The binder covers a surface of a GNAT family N-acetyltransferase where several β-strands meet the surrounding loops and short stretches of helix. This surface mixes aromatic and charged side chains with backbone groups available for hydrogen bonding. The binder is a nanobody of 125 residues. All structures and binding outcomes described here come from computational prediction, and none has been measured.

Target sequence: MPDRSAVTIRAATRADVPGLSVMLQELVAAGKRTRPADEDFVLATYVAHPDGISCFVAEAGDGQLLGLQALSLAGAVNPYGTPEGWGIIGTHVSPDAARRGVGKGLFAATRAAAQAAGLPAIEAYIGAANAEGLGYYDAMGFRTWRTPEGVVCKRHDLPA

Starting nanobody sequence: QVQLVESGGGSVQAGGSLRLSCAASGYTDSIIVMGWFRQAPGKEREGVAALNRDGSRTYYADSVKGRFTVSLDNAKNTVYLQMNSLKPEDTALYYCAADILDDTSYSGALGFAYWGQGTQVTVSA

Folding the sequences together gives this model.
């Protein structure tokens, strides 16, 4: 079993698609994901998203991918109603990851990319029953600003 | 787990109208939003229109406002795109897209999770 081996936060490449697919399929098996987890979905949605700003991965010392965090630019037509020009963030962490620092390391990198891109804010669109997601974004300094039916939207403002 | 099937594409003269349909099947109760995208040859895919499931919010690209109308029949899990006053610049492959809110890990995907195969719209001058 993995101990507290070193974790590297780095930009995803197309070579990471199979390992990310494996990680997301673990979430499906754990009952934590119903979205697709196949390689084509991973490539199109996270690694090579047409509006993508960044996709960072957390890699264990043995090469296992422990998490991903992706950021895309919100267009006028987006599924969440995120204000145009903000970032839309998605975060997925392996059920096997015991490290509390994986999500924090991912967000440090993503926030830096959002700042370099000049975004005024990042929005997380979270199901109201998703206690894990709500707690994570609170810990990362997001705050609730709107609550569509069944959803809590949290924002992280970025200094100009 | 969600399949989307578009129909209603075809060829029309400038100024004409077409109505696209997209029927969703499978895991449809979790759909929170449906919409339309298009991609012309050599161009990036762009959002055209979307609406949320309860119909309370609609979104349109500026280039189609006043000409296109998106609507949803929840009983049939079908989204429609009424396209009026069509221009040659509207020529594209039109894709139906949908997203769900059924992710019990951190936040979900960065955009629409499910996509149809597309239906061609061709507008002649």
């Amino acid at each position: 079993m993995p101990d507290r081996s070193a974790v590297t936060i780095r930009a995803a490449t197309r070579a990471d698609v199979p390992g990310l697919s494996v990680m997301l399929q673990e979430l499906v098996a754990a009952g934590k994901r119903t979205r697709p987890a196949d390689e084509d979905f991973v490539l199109a949605t996270y690694v090579a998203h047409p509006d993508g700003i960044s996709c960072f991965v957390a890699e264990a010392g043995d090469g296992q991918l422990l998490g991903l965090q992706a950021l895309s630019l919100a267009g006028a037509v987006n599924p969440y109603g995120t204000p145009e020009g903000w970032g839309i963030i998605g975060t997925h962490v392996s059920p096997d990851a015991a490290r509390r620092g994986v999500g924090k390391g991912l967000f440090a990198a993503t926030r830096a990319a959002a700042q370099a891109a000049g975004l005024p804010a990042i929005e997380a669109y979270i199901g109201a029953a998703n206690a894990e997601g709500l707690g994570y974004y609170d810990a990362m300094g997001f705050r609730t600003w709107r609550t569509p039916e069944g959803v809590v939207c949290k924002r992280h403002d970025l200094p100009a | 787990q969600v399949q989307l099937v578009e129909s209603g594409g075809g060829s029309v003269q400038a100024g004409g109208s077409l109505r696209l349909s997209c029927a969703a099947s499978g895991y449809t109760d979790s759909i929170i939003v449906m919409g339309w995208f298009r991609q012309a040859p050599g161009k990036e895919r762009e959002g055209v229109a979307a609406l949320n499931r309860d119909g309370s919010r609609t979104y349109y690209a500026d280039s189609v406002k006043g000409r296109f109308t998106v609507s949803l029949d929840n009983a049939k899990n079908t989204v429609y795109l009424q396209m009026n006053s069509l221009k040659p610049e509207d020529t594209a492959l039109y894709y139906c897209a949908a997203d769900i809110l059924d992710d019990t890990s951190y936040s979900g995907a960065l955009g629409f999770a499910y996509w149809g195969q597309g239906t061609q719209v061709t507008v002649s001058a």

Residues are numbered sequentially along each chain, without an antibody numbering scheme. In the starting model, CDR3 makes most of the contacts, reaching from the target loop around R35 across the strands that carry T91 and Y125. CDR1 and CDR2 lie near the target loop containing P79 and Y80. All mutations are in the binder, and each variant is built on and compared with the current lead, initially the starting sequence.

The S107D variant shows essentially unchanged predicted binding to the target. In CDR3, S107 only grazes target T91, H92, Y125, I126 and Y137. Aspartate packs against target G90 and Y137 and hydrogen bonds to Y137 and the T91 backbone. The cost of taking a carboxylate out of water may offset these bonds, and the mutation is not retained.

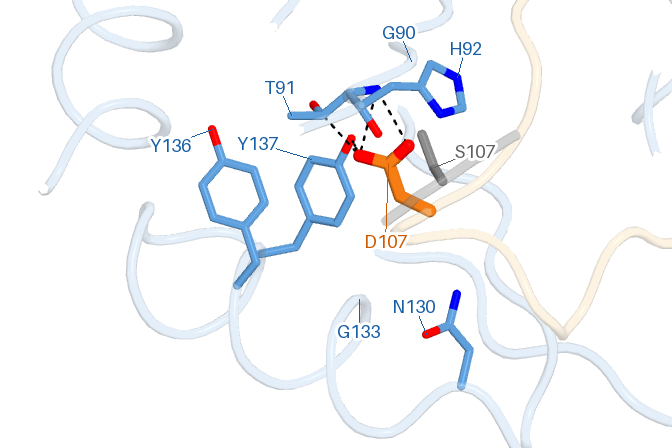
S107D near target G90, T91 and Y137, with the old side chain in gray, the new one in orange and target residues in blue. Only one of the repeated predictions is pictured each time, with dashes for its possible hydrogen bonds; a bond that most other predictions lack is treated as absent in the text.

S107Y is predicted to leave binding about the same. Where serine makes only light contact, tyrosine packs against target T91, E132, G133, Y136 and Y137 and hydrogen bonds to E132. However, binder L101, Y106 and A113 lose packing on target Y125, V93 and R35, respectively. The ring appears to redistribute contact without a net benefit, and serine stays.

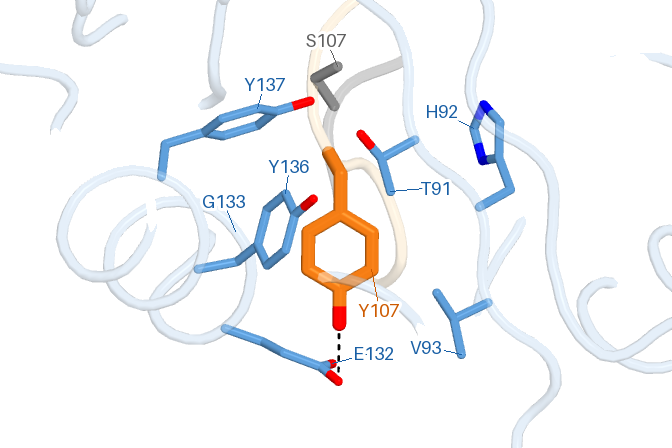
S107Y with target T91, E132, G133, Y136 and Y137.

Judged against the current lead, D99M confers greatly diminished predicted binding. D99, in CDR3, forms a salt bridge with target R35 and a hydrogen bond to target Y80. Methionine cannot supply that charge pairing, which suggests that the acid helps anchor the loop. The variant has no reliable modelled pose to confirm this, and it is discarded.

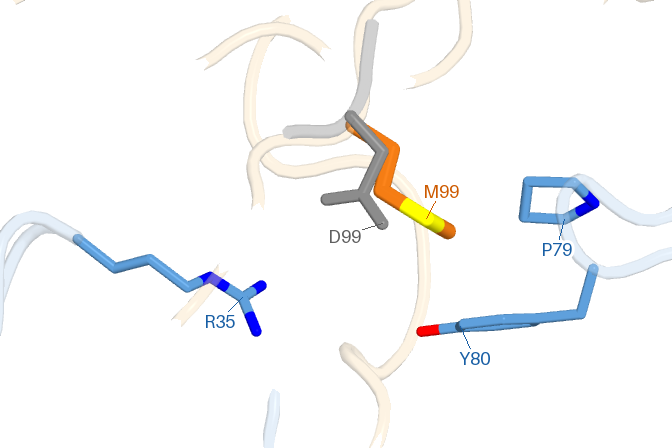
D99M with target R35, P79 and Y80.

The I100V/L110G variant shows improved predicted binding. Valine keeps the packing of I100 on target R35 but gives up T34 and a backbone hydrogen bond. L110 lies against target A70, L71, S72, I88 and I89, whereas glycine makes a backbone hydrogen bond to target H49. Binder Y106 gains a backbone pairing with target T91, and binder A109 packs on target I89. Smaller residues may let CDR3 settle differently, although neither mutation can be credited alone. This variant becomes the current lead.

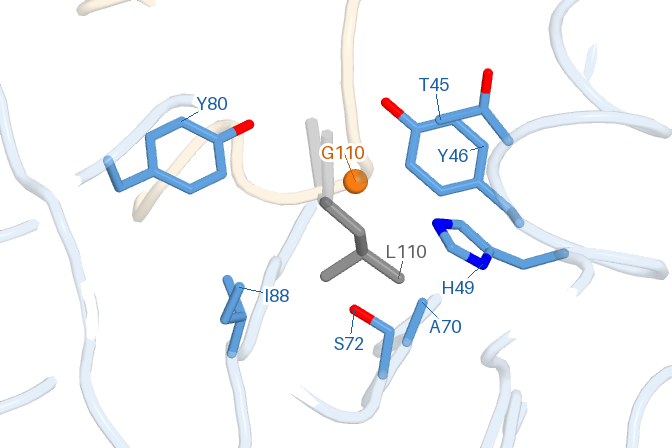
L110G with target H49, A70, S72 and I88.

L101I is predicted to weaken binding. Leucine at this CDR3 position packs on target Y125 and G127, while isoleucine makes only a backbone hydrogen bond to target T34. Binder D103 and T104 also lose hydrogen bonds to target N130, K32 and R33. Branching close to the backbone probably suits the Y125 surface less well in this lead, so leucine is kept.

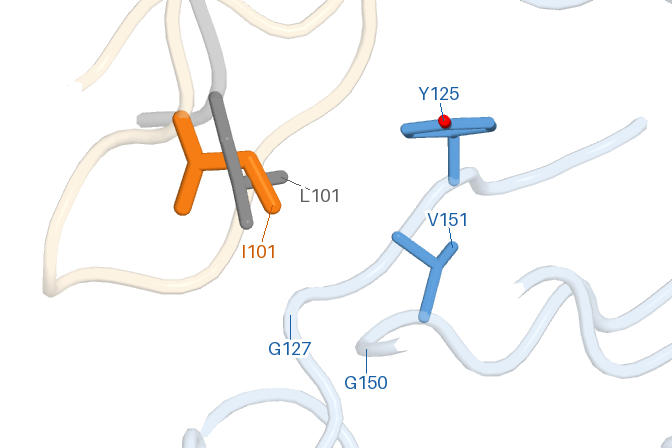
L101I with target Y125, G127 and V151.

Relative to the current lead, Y106Q/S107Q confers no appreciable change in modelled binding. Y106 packs against target T91, V93 and the helix from E132 to Y137, but its replacement barely reaches the target. Q107 exchanges the serine's hydrogen bonds to target I89, T91, H92 and Y137 for packing on Y125. The contacts do not explain why so much loss is tolerated. The pair is not adopted.

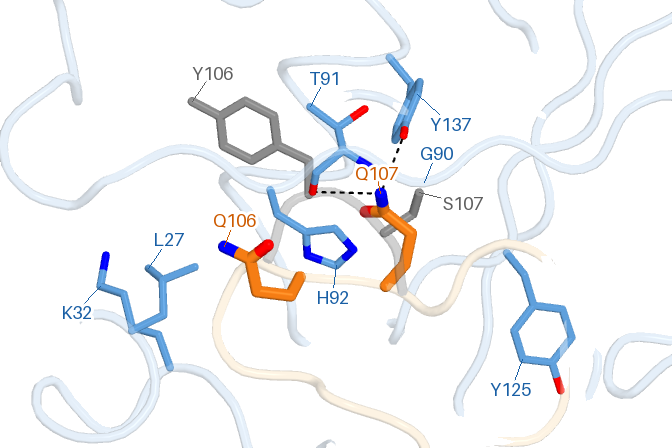
Y106Q and S107Q with target T91, H92, Y125 and Y137.

The A109L variant shows reduced predicted binding. Alanine rests on target I88 and I89, while leucine lies against Y80 and Y125 instead. Binder D99, D103 and T104 lose contacts with target P79, N130 and R33, respectively. The larger side chain may not fit the original site and so may shift the rest of CDR3. Alanine is retained.

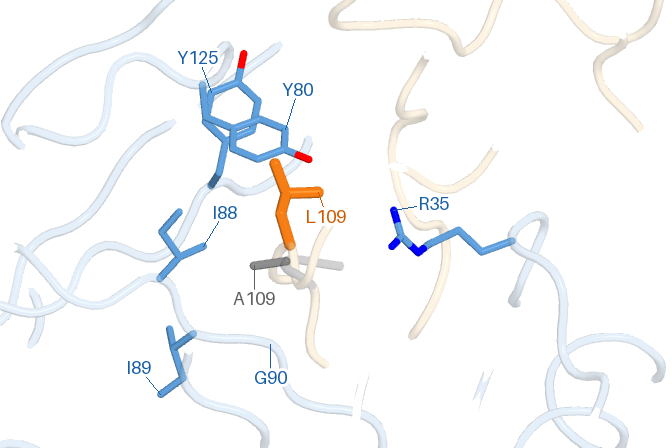
A109L with target Y80, I88, I89 and Y125.

V33L/Y59V weakens binding in the prediction. In CDR1, leucine extends the valine's packing on target P79 to include Y80. In CDR2, valine touches target V77 where the tyrosine covered G81. CDR3 meanwhile loses contacts, including a salt bridge from binder D102 to target R33. Changes at the edge seem to spread into the central loop, but the two mutations cannot be separated, and neither is kept.

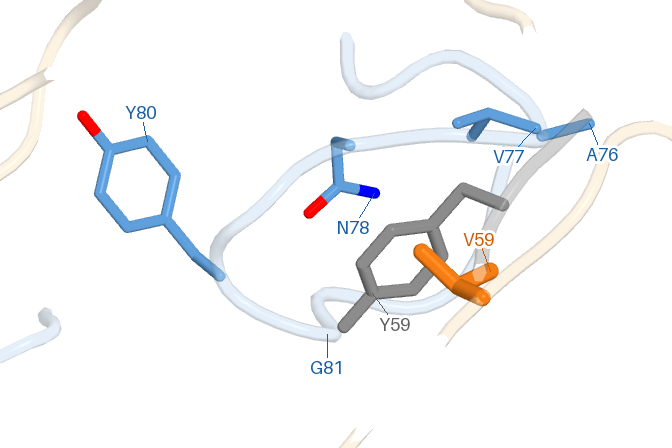
Y59V with target V77, Y80 and G81.

Compared with the current lead, S105H confers about the same predicted binding. S105, in CDR3, hydrogen bonds to target H92 and, through its backbone, to K32 and N130. Histidine packs on target E132 instead, and binder T104 gains a backbone pairing with target K32. That neighbor may partly compensate for the lost bonds. The lead is unchanged.

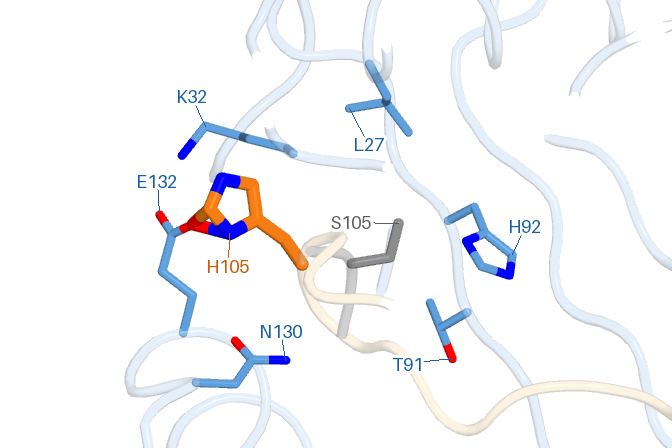
S105H with target K32, H92, N130 and E132.

The A113H variant shows sharply reduced predicted binding. A113, near the end of CDR3, sets its methyl group against target F41. The histidine variant cannot be placed on the target with confidence, so its contacts are unknown. A larger, polar ring plausibly lacks room beside F41, and the mutation is dropped.

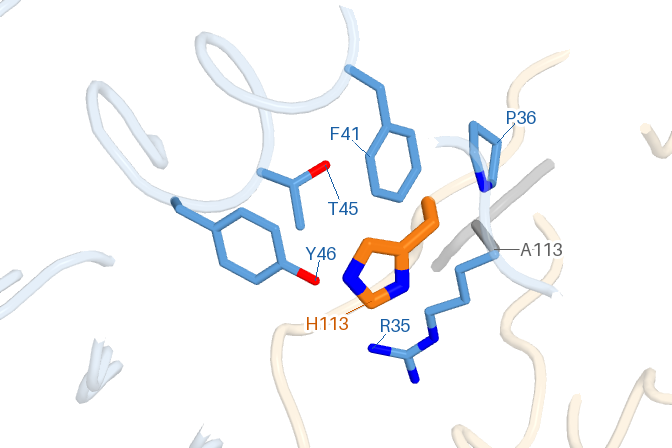
A113H with target R35, P36 and F41.

T104S/G108R is predicted to strengthen binding. T104 packs on target K32 and hydrogen bonds to the K32 and R33 backbone. Serine stays bonded to this loop and also packs on target L27 and R33. G108 offers only a backbone hydrogen bond to target R35, whereas arginine packs on target Y80 and Y125 and pairs with the Y125 backbone. Arginine's long chain and flat guanidinium group suit aromatic surfaces, but either mutation could account for the gain. Both enter the current lead.

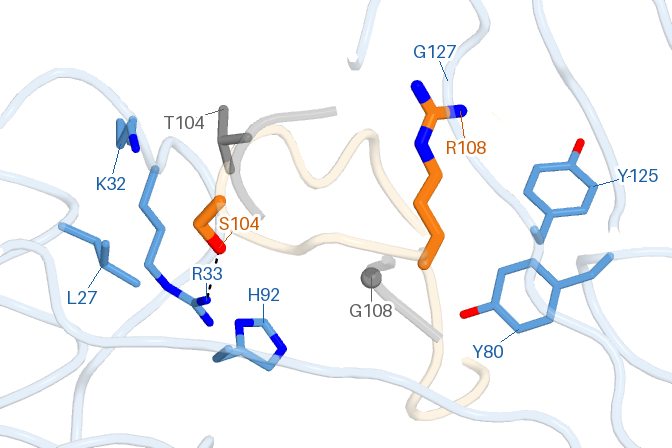
T104S and G108R with target L27, K32, R33, Y80 and Y125.

Judged against this lead, Y106R/S107W confers much weaker predicted binding. Arginine gives up the tyrosine's packing and makes only a backbone hydrogen bond to target N130. Tryptophan loses the serine's hydrogen bonds to target I89 and Y137 and takes over part of the tyrosine's site, on T91, G133 and Y136. Binder S104 also loses contacts with target L27, K32 and R33. The two large residues may push the loop out of register, and the pair is rejected.

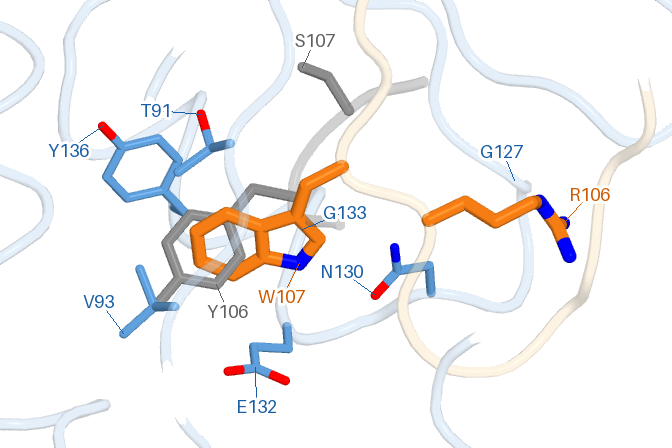
Y106R and S107W with target T91, N130, G133 and Y136, the old binder overlaid on the new pose.

The L101I variant, made this time on the lead containing S104 and R108, shows improved predicted binding. Leucine here only brushes target T34, and isoleucine makes a backbone hydrogen bond to it. Earlier, the same mutation cost packing on target Y125. Binder R108 now covers that residue, so isoleucine probably gains its bond with little to lose. The mutation is carried forward.

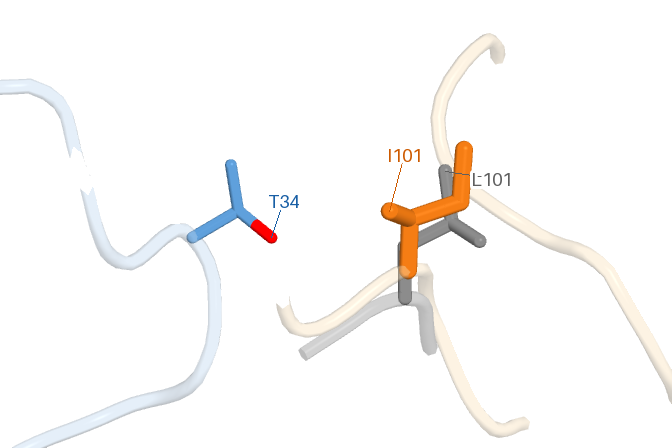
L101I with target T34.

D99E strengthens modelled binding. Glutamate preserves the aspartate's salt bridge with target R35 and its packing on P79, and adds packing and a hydrogen bond with Y80, although binder F112 loses contact with target N78. The extra methylene apparently lets the acid reach both R35 and Y80. Together with D99M, this points to a need for negative charge here. E99 joins the current lead.

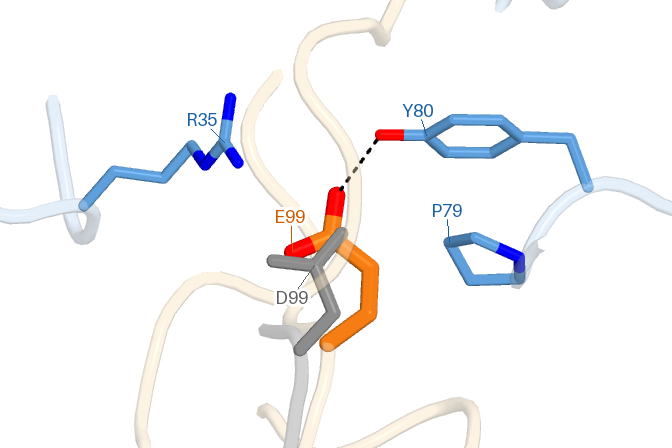
D99E with target R35, P79 and Y80.

Against the current lead, S107I/G110T confers greatly diminished predicted binding. S107 hydrogen bonds to target Y137 and the I89 backbone, and the G110 backbone bonds to target H49. The variant yields no trustworthy pose. Both new residues are β-branched and could restrict the loop's shape, but the cause cannot be assigned to either. The pair is set aside.

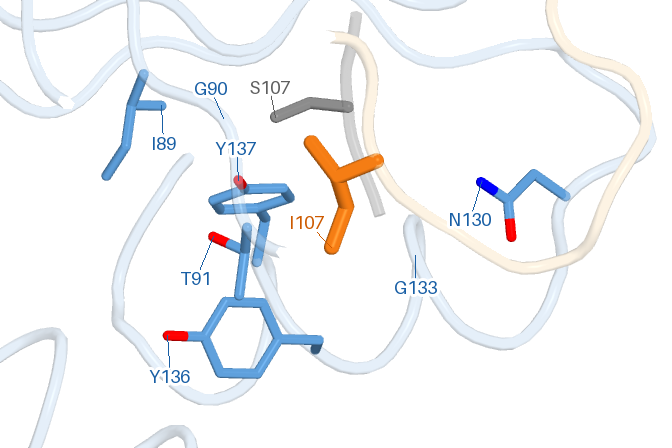
S107I with target I89, T91 and Y137.

The G110D variant shows far weaker predicted binding. In place of the glycine's bond to target H49, aspartate forms a salt bridge with target R35, hydrogen bonds to Y46 and Y80, and packs on R35, T45 and Y46. Binder I101 and A109 lose backbone hydrogen bonds to target T34 and R35, respectively. The contacts alone do not explain so large a drop, though burying another acid near R35, already paired with binder E99, may be costly. Glycine remains.

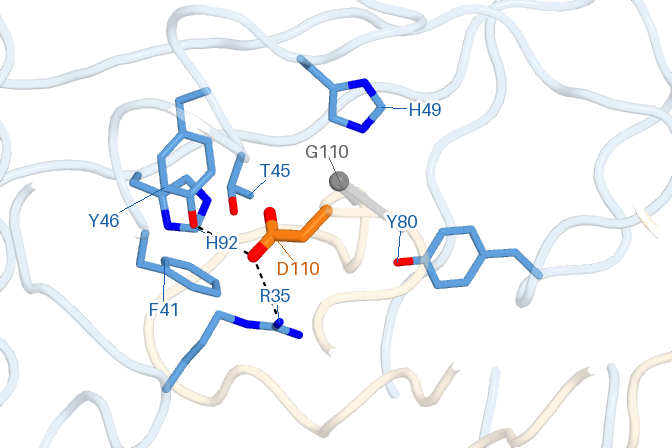
G110D with target R35, T45, Y46, H49 and Y80.

The best design overall carries D99E, I100V, L101I, T104S, G108R and L110G, all in CDR3. It has a confidently modelled interface and is predicted to bind far better than the starting nanobody.

Final nanobody sequence: QVQLVESGGGSVQAGGSLRLSCAASGYTDSIIVMGWFRQAPGKEREGVAALNRDGSRTYYADSVKGRFTVSLDNAKNTVYLQMNSLKPEDTALYYCAAEVIDDSSYSRAGGFAYWGQGTQVTVSA

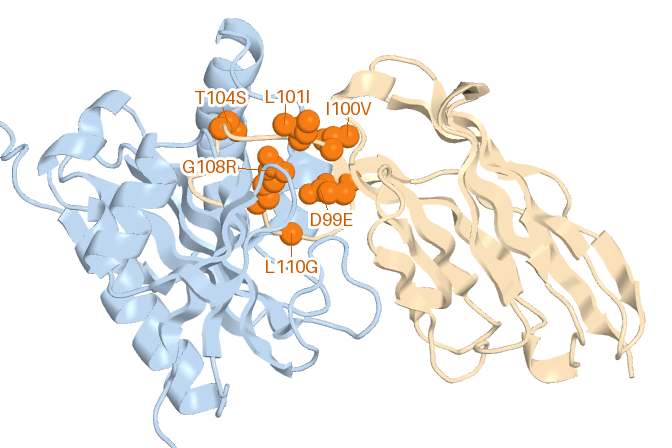
The whole final complex, with the target in pale blue, the binder in pale orange and side chains that differ from the start as orange spheres.

The predictions favor a CDR3 that engages target R35, Y80 and Y125 while hydrogen bonding along the strand from I89 to T91. Binder position 99 does best with an acid, preferably glutamate, that reaches target R35 and Y80. Arginine at binder 108 lies against the target tyrosines and is favored together with serine at 104. With that pair present, isoleucine is preferred at 101, while without it leucine does better. Binder Y106 and S107 cover the target strand and the helix around Y137, although positions 105 to 107 accept several substitutions with little predicted change.

Small residues are favored elsewhere in the binder: alanine at 109, alanine at 113 against target F41, and glycine at 110, introduced alongside valine at 100. The models argue against removing the charge at 99, enlarging 109 or 113, or placing an acid at 110, and against the V33L/Y59V, Y106R/S107W and S107I/G110T combinations. On this surface, added contacts at one position often bring no predicted benefit when neighboring residues lose theirs.